Fitting a nanobody to a DUF1840 protein

This site on a DUF1840 domain-containing protein from Comamonadaceae poses a mixed chemical problem. Strands bearing greasy side chains lie beside helices bearing polar and charged ones, so a binder has to cover the former without stranding the latter away from water.

Target sequence: MLYRFKSRAAPDFVMLEVHARQLLDIVGKPAAPQGIITVEQIPAAIAALEAALARENTKPAAHNHDEHAVEGHDTDAEKQHVGLHQRAAPLLHMLKDSQAESKDVTWGT

Starting nanobody: QLQLVETGGGLVKPGGSLRLSCVVSGFTVSSYKMAWVRQAPGKELEWVSSIRARRGSTYYEDSVKGRFTISTDNAKNTLYLQMSSLKPEDTAVYYCARFSKYYDILDYWGQGTQVTVSS

A model of the two together, with the target as the first chain:
């Protein structure tokens, strides 16, 4: 399933459900088929994403070398080259642009 | 200019087969993760299948496993979706799409090709 993120302040983007669920969990939102981050919620969402990225910077290199952690999933090979910083960047940019323009962020499947 | 052009859609009876093609220009199909996505009338976008041709990896949505096969022909810079055992539920517009390397989001797709499965 694909998640499309939308804001009147930024271009839409689309990502795989597994990655969208990771980001929505960080922001504190359920990965429901549709949802919203209201203008009032955007500052907390940005802070949550930035905190998660800061924790990613402190992770041991051993996690990056653990091939067994992702084996057996359909997307195992896909995750090896893209980290949380890269996956979070489109949503973080949309949230910041939406904050500046006082626009909600929404998603649907 | 980047272009993705889907062909091969049409009307087919349940149990039939179709082969979709996506001719790509402006980038090398094997250098990116490629996908087929679909949208039925009044429904949300649904991921169908992905391929990383350079890595030899293919991925399928559960409802199409065993019925659909994604592949590439690198000499023709073309992505394929072989569909068999088609069901009315497979009726949708099918899009060929590319994942960005850096953000892993869908950044380019074509106009789509209609697949209609009906008695």
């Amino acid at each position: 399933m694909l998640y499309r993120f939308k804001s009147r302040a930024a271009p839409d983007f689309v990502m795989l459900e597994v990655h969208a669920r990771q980001l929505l969990d960080i922001v504190g939102k359920p990965a429901a088929p549709q949802g919203i981050i209201t203008v009032e919620q955007i500052p907390a969402a940005i802070a949550a994403l930035e905190a998660a990225l800061a924790r990613e910077n402190t992770k041991p290199a051993a996690h990056n070398h653990d091939e067994h952690a992702v084996e057996g999933h359909d997307t195992d090979a896909e995750k090896q080259h893209v980290g949380l910083h890269q996956r979070a960047a489109p949503l973080l940019h949309m949230l910041k642009d939406s904050q500046a323009e006082s626009k909600d962020v929404t998603w649907g499947t | 200019q980047l272009q993705l052009v889907e062909t091969g859609g049409g009307l087919v009876k349940p149990g039939g087969s179709l082969r979709l093609s996506c001719v790509v220009s402006g980038f090398t199909v094997s250098s990116y993760k490629m996908a087929w996505v679909r949208q039925a009338p009044g429904k949300e976008l649904e991921w169908v299948s992905s391929i990383r041709a350079r890595r030899g990896s293919t991925y399928y949505e559960d409802s199409v496993k065993g019925r659909f096969t994604i592949s590439t022909d690198n000499a023709k810079n073309t992505l394929y979706l072989q569909m068999s055992s088609l069901k009315p539920e497979d009726t949708a517009v099918y899009y060929c799409a590319r994942f960005s390397k850096y953000y892993d989001i869908l950044d380019y797709w074509g106009q789509g090709t209609q697949v209609t499965v009906s008695s």

All structures and binding effects described here are computed predictions, not measurements. Numbering is sequential along each chain, not by an antibody scheme, and residues are the nanobody's unless marked as the target's. Each mutant is built on and compared with the reference, the best design so far.

Is it favourable to combine Lys33 to Arg, Arg55 to Asp and Asp104 to Phe? Lys33 (CDR1) grazes target Leu16, and Arg55 (CDR2) has no steady contact. Asp104 (CDR3) hydrogen-bonds to target His19, touches target Val82 and forms a salt bridge with target Arg87.

Prediction: No, unfavourable. No reliable pose emerges. Phenylalanine cannot replace aspartate's polar bonds, but any of the mutations could be responsible.

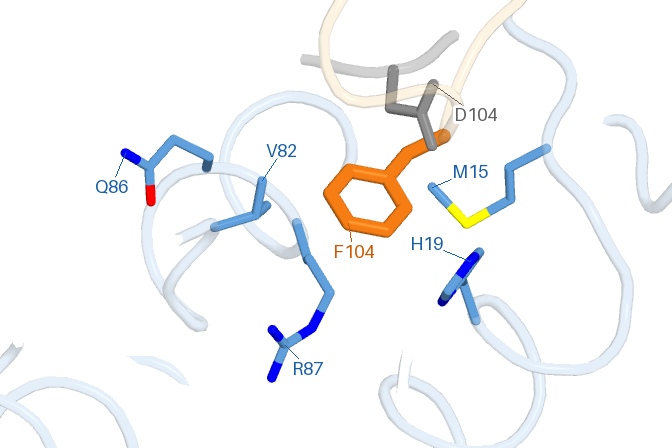
Asp104 to Phe near target His19, Val82 and Arg87, with the old side chain gray, the new one orange and target residues blue. Throughout, dashed lines are the polar contacts of just the one model drawn; some don't hold up in repeat predictions, and the text doesn't count them.

Do Ser57 to Thr, Lys101 to Glu and Asp104 to Gln damage the interface? Ser57 (CDR2) has no steady partner, Lys101 (CDR3) brushes target Val82, and Asp104 bonds to target His19 and Arg87.

Prediction: No, binding likely benefits, and this becomes the reference. The pose shifts: Gln104 rests on target Val82, Glu101 brushes target Ala77 and Val82, and Arg55 reaches target Ala77. Trp47 and Phe99 leave target Leu16, and Leu106 leaves target Leu2. The salt bridge appears dispensable, though the contacts do not explain the gain.

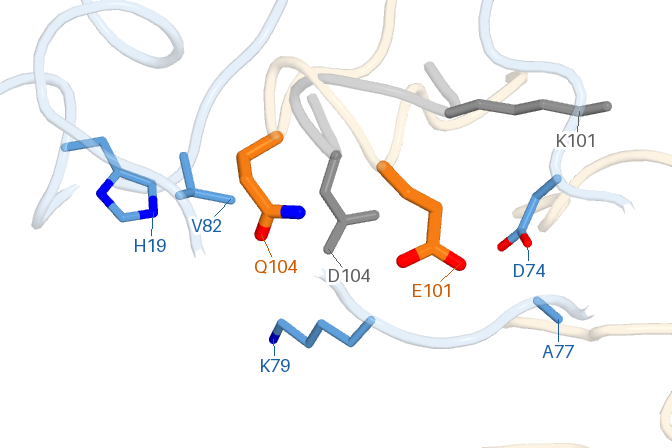
Asp104 to Gln and Lys101 to Glu near target His19, Ala77 and Val82.

How do Thr28 to Ser, Lys33 to Glu and Arg52 to Asn compare with the reference? The first two, in CDR1, lack steady contacts, while Arg52 (CDR2) grazes target Ala77.

Prediction: The mutant probably far outperforms the reference, and replaces it. None of the new residues engages the target, and Arg55 leaves target Ala77. Reduced positive charge here may help at a distance.

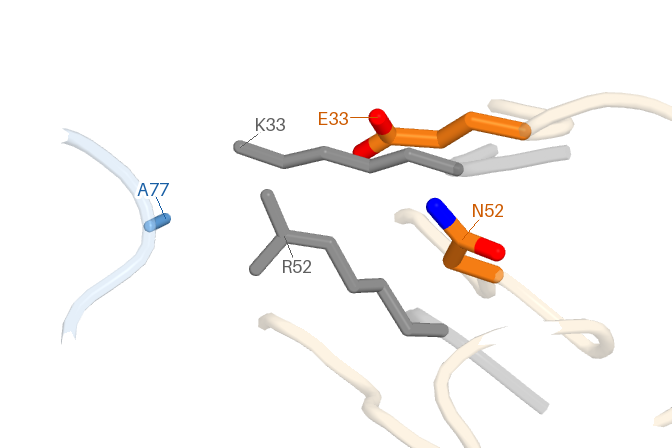
Arg52 to Asn and Lys33 to Glu, with target Ala77.

Would Arg55 to Asn, Tyr102 to Asn and Ile105 to Met favour binding? Arg55 now has no partner. In CDR3, Tyr102 lies against target Gln86, and Ile105 nestles among target Phe13, Val14, Met15 and Pro90.

Prediction: No, strongly unfavourable, with no dependable pose. Flexible methionine may fit the hydrophobic patch poorly, or the tyrosine ring may be missed.

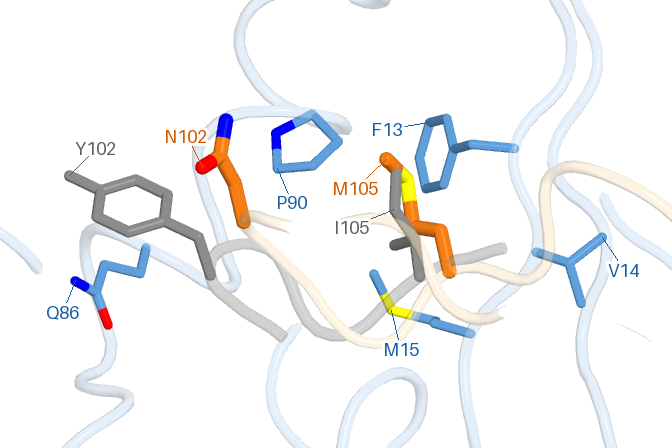
Ile105 to Met and Tyr102 to Asn near target Phe13, Met15 and Gln86.

Do Tyr102 to His and Ile105 to Val harm the interface? The original residues cover target Gln86 and that same hydrophobic patch, respectively.

Prediction: Yes, binding likely suffers greatly. The nanobody cannot be placed with confidence. Histidine keeps a ring and valine a branch, so exact size may matter at one or both positions.

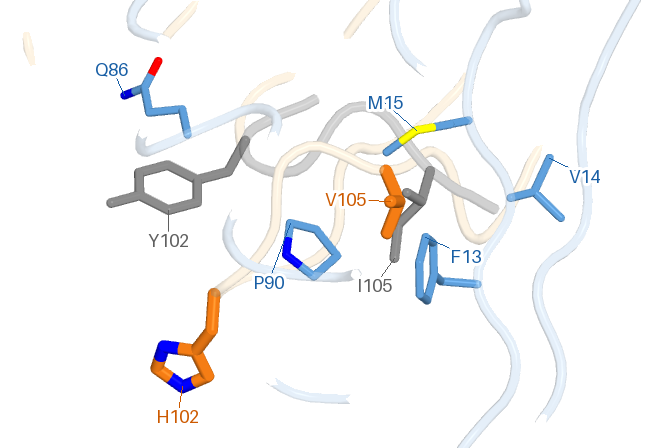
Ile105 to Val and Tyr102 to His near target Phe13, Gln86 and Pro90.

How does the binder fare with Gln104 to Tyr and Leu106 to Phe? Gln104 now skims target Val14, Met15, Leu16 and His19. Leu106 (CDR3) sits against target Val14, their backbones hydrogen-bonded.

Prediction: It probably underperforms the reference. Tyr104 meets target His19 and Arg87, Phe106 adds target Leu2 and Leu16, and Phe99 regains target Leu16. However, framework Leu45 loses its backbone hydrogen bond to target Thr109, suggesting that extra bulk disturbs the fit elsewhere.

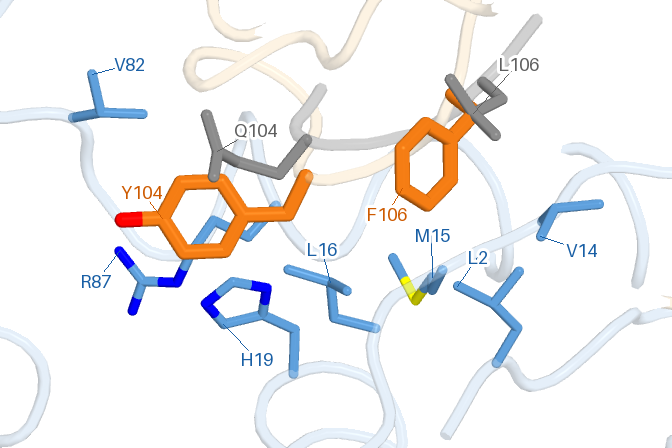
Gln104 to Tyr and Leu106 to Phe near target Leu2, Val14, His19 and Arg87.

Are Ser31 to Asp in CDR1, Arg55 to Asp and Glu101 to Lys favourable? None of these positions steadily touches the target.

Prediction: No, highly unfavourable. No trustworthy pose is found. Restoring positive charge at 101 might contribute, but its effect is not isolated.

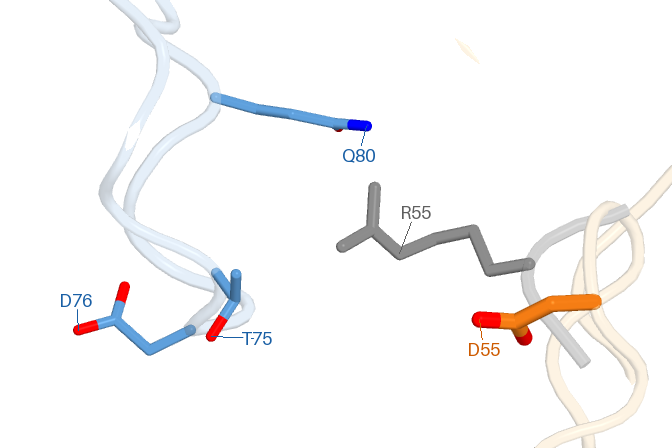
Arg55 to Asp, with target Thr75, Asp76 and Gln80.

Is the interface hurt by Ala53 to Val in CDR2 and Ser100 to Asp in CDR3? Neither original residue has a steady target contact.

Prediction: No, binding likely benefits, and both mutations carry forward. Neither new side chain engages the target, but framework Trp109 gains target Asp12 and Phe13. An indirect effect on loop shape is plausible.

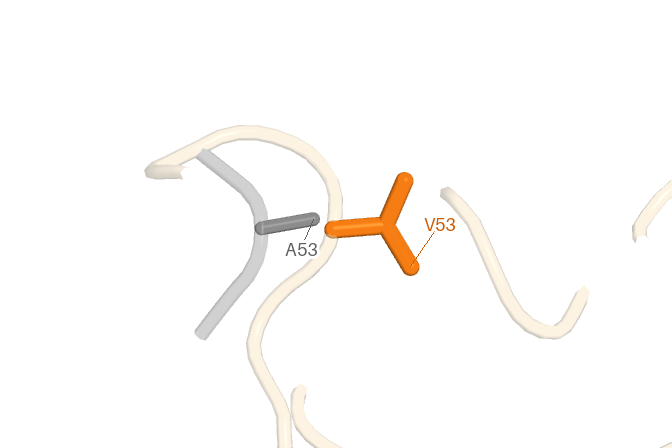
Ala53 to Val, with no target residue close enough to draw.

What is the effect of Tyr102 to Thr, Gln104 to Thr and Leu106 to Phe? These positions currently touch target Gln86, His19 and Val14, respectively.

Prediction: The mutant probably falls far below the reference. Those contacts persist, while Thr104 adds target Arg87 and Phe106 adds target Leu2 and Leu16. Yet the pose shifts, Leu45 loses its bond to target Thr109, and Trp109 leaves target Arg4 and Asp12. The framework losses may outweigh the loop's gains.

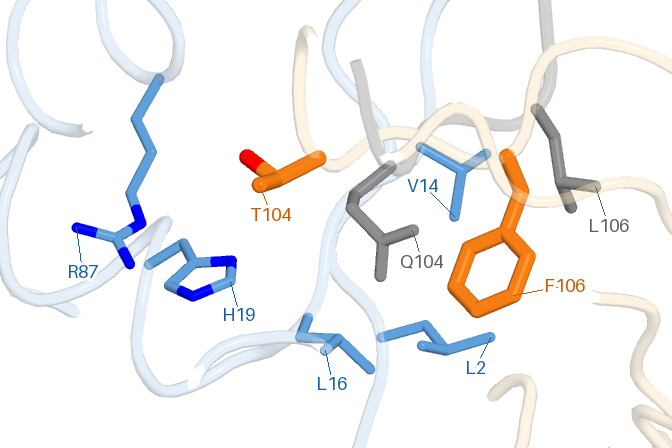
Gln104 to Thr and Leu106 to Phe near target Val14, Leu16, His19 and Arg87.

Does binding profit from Tyr102 to Asp and Gln104 to Gly? The outgoing side chains lean on target Gln86 and His19, respectively.

Prediction: No, the pair is very unfavourable. Asp102 retains target Gln86, Gly104 forms a backbone hydrogen bond with target Leu16, and Phe99 and Leu106 gain packing. Framework Glu44 loses target Met1, however, and Leu45 loses target Leu2 and Thr109. Again, loop contacts seem to come at the framework's expense.

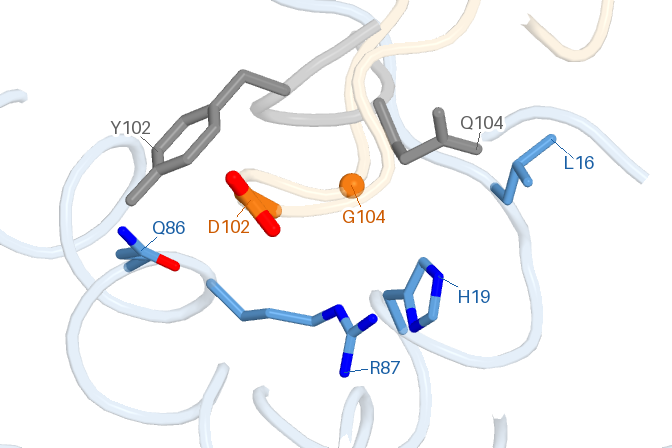
Gln104 to Gly and Tyr102 to Asp near target Leu16, His19 and Gln86.

Would Tyr102 to Met, Ile105 to Thr and Leu106 to Lys damage the interface? The originals cover target Gln86, the hydrophobic patch and target Val14, respectively.

Prediction: Yes, binding likely suffers severely, and no convincing pose remains. Polar threonine and charged lysine are presumably poor partners for a greasy strand.

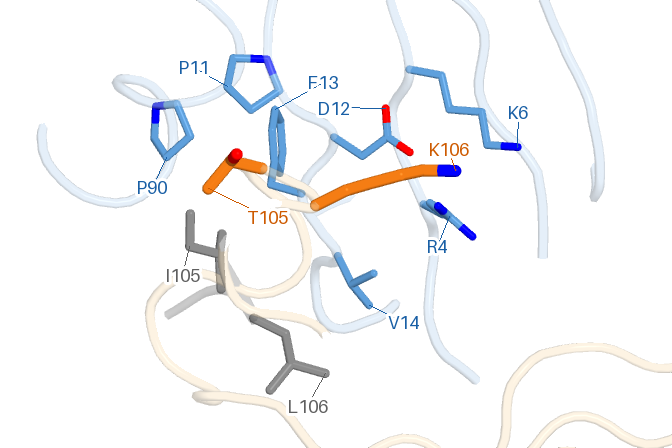
Ile105 to Thr and Leu106 to Lys near target Arg4, Phe13, Val14 and Pro90.

How do Tyr103 to Leu, Ile105 to Tyr and Leu106 to Ala affect the binder? Tyr103 (CDR3) lies on target helix residues Gln86, Ala89 and Pro90, Ile105 fills the hydrophobic patch, and Leu106 holds target Val14.

Prediction: It probably trails the reference by a wide margin. In a shifted pose, Leu103 moves to target Leu16, and neither Tyr105 nor Ala106 packs against target Val14, though the backbone bond survives. New hydrogen bonds, from Leu45 to target Leu2 and Gln104 to target Arg87, apparently cannot repay the lost packing.

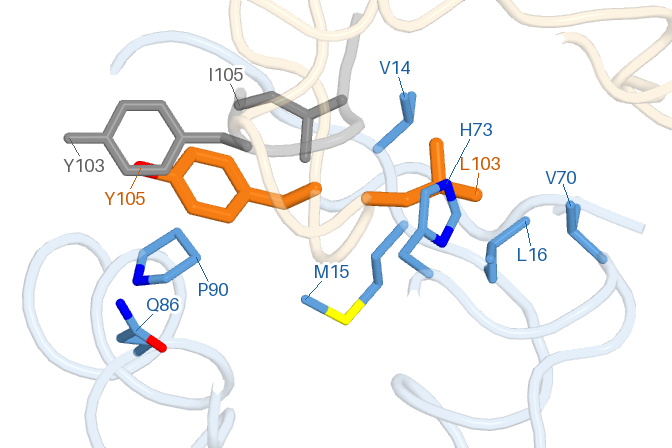
Ile105 to Tyr and Tyr103 to Leu near target Val14, Leu16 and Pro90.

Are Asn52 to Ser, Arg55 to Glu and Asp100 to Asn helpful? All three positions lack steady target partners.

Prediction: No, unfavourable. The replacements also lack partners, so contacts offer no explanation.

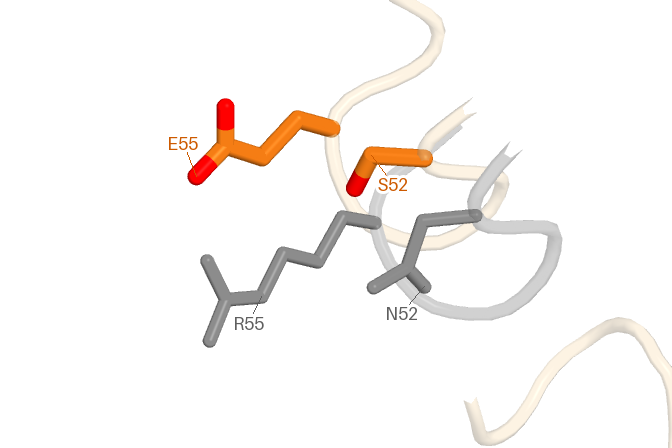
Arg55 to Glu and Asn52 to Ser, with no target residue close enough to draw.

Do Tyr103 to Val and Leu106 to Ile weaken the interface? Tyr103 spans target Gln86, Ala89 and Pro90, and Leu106 pairs with target Val14.

Prediction: No, binding likely holds, and the reference stays. Val103 keeps only target Pro90, while Ile106 preserves both packing and backbone bond. Gln104 gains target Arg87, and Ile105 loses target Val14. A ring at 103 seems dispensable in this combination.

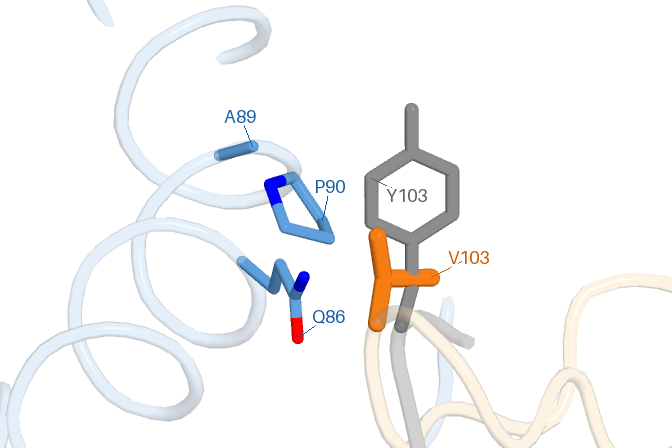
Tyr103 to Val near target Gln86, Ala89 and Pro90.

Where do Glu101 to Lys and Gln104 to Met leave the binder? Glu101 has no steady contact, and Gln104 touches target His19.

Prediction: Probably far behind the reference. Met104 still touches target His19, and Lys101 has no partner. Both mutants restoring Lys101 fare badly, hinting at a charge effect, although neither isolates it.

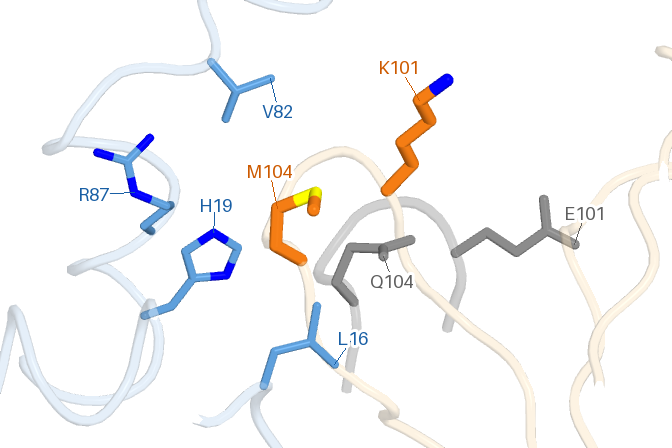
Gln104 to Met and Glu101 to Lys near target His19, Val82 and Arg87.

Is combining Tyr103 to Asn, Ile105 to Phe and Leu106 to Arg favourable? The originals bridge the target's helix around Pro90 and its strand around Val14.

Prediction: No, markedly unfavourable, without a credible pose. Phenylalanine may crowd the patch, while asparagine and arginine bring polarity to largely nonpolar surfaces.

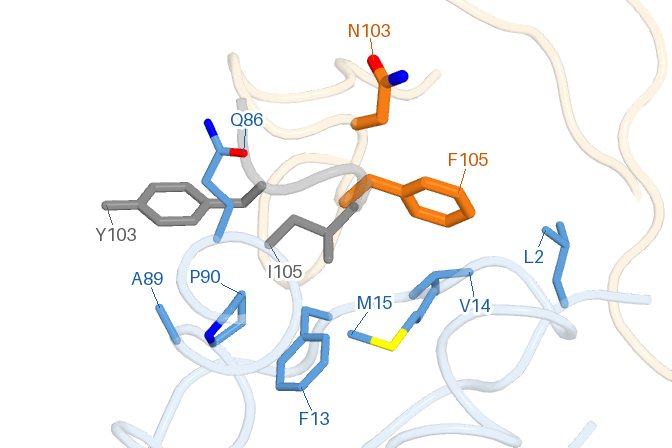
Ile105 to Phe and Tyr103 to Asn near target Phe13, Val14, Ala89 and Pro90.

How does a mutant with Ser31 to Asp and Asp100 to Asn compare? Neither position steadily contacts the target.

Prediction: It probably matches the reference, which is retained. Neither replacement finds a partner. Net charge is conserved, so the mutations may offset each other, or both may matter little.

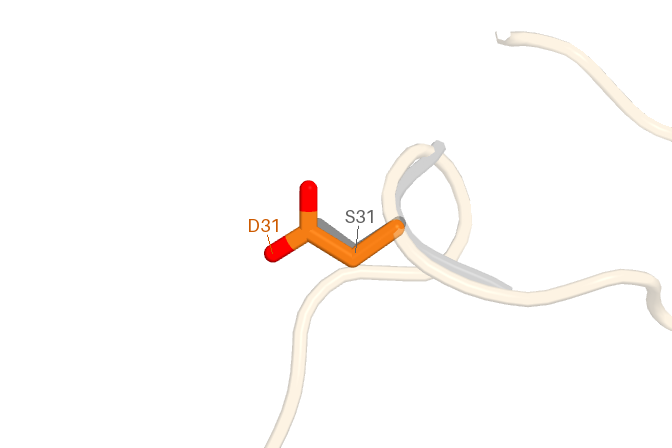
Ser31 to Asp, with no target residue close enough to draw.

The best design overall carries Thr28 to Ser, Lys33 to Glu, Arg52 to Asn, Ala53 to Val, Ser57 to Thr, Ser100 to Asp, Lys101 to Glu and Asp104 to Gln. It is predicted to be far better than the start, with moderate confidence in its modelled interface.

Final sequence: QLQLVETGGGLVKPGGSLRLSCVVSGFSVSSYEMAWVRQAPGKELEWVSSINVRRGTTYYEDSVKGRFTISTDNAKNTLYLQMSSLKPEDTAVYYCARFDEYYQILDYWGQGTQVTVSS

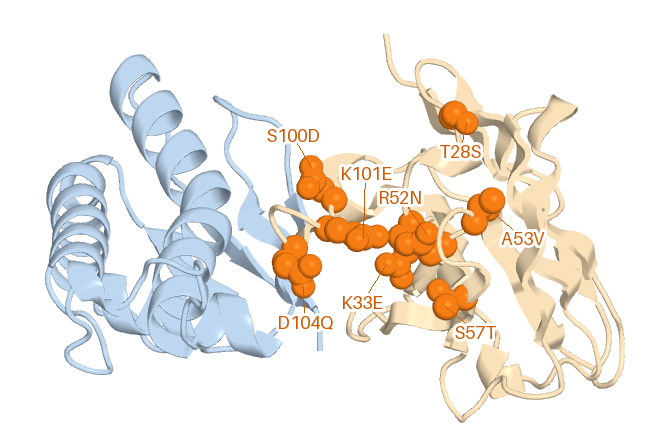
The final complex, with the target pale blue, the binder pale orange and side chains that differ from the start as orange spheres.

The predictions favour a CDR3 that bridges the target's strand and helix. Ile105 fills the patch of target Phe13, Val14, Met15 and Pro90, and Tyr102 covers target Gln86. Every mutant replacing either fares far worse, though always alongside other mutations. Position 106 suits leucine or isoleucine, backbone-bonded to target Val14. Position 103 accepts tyrosine or valine against target Pro90, and the favoured design places neutral, polar Gln104 beside target His19.

The framework supplies the rest: Val37, Leu45 and Trp47 surround target Leu2, Glu44 and Leu45 hold target Thr109, and Trp109 covers target Arg4, Asp12, Phe13 and Val14. The predictions tentatively favour less positive charge at 33, 52 and 101. They argue against resizing Ile105, putting polar or charged side chains at 105 and 106, and gaining loop contacts at the cost of framework ones.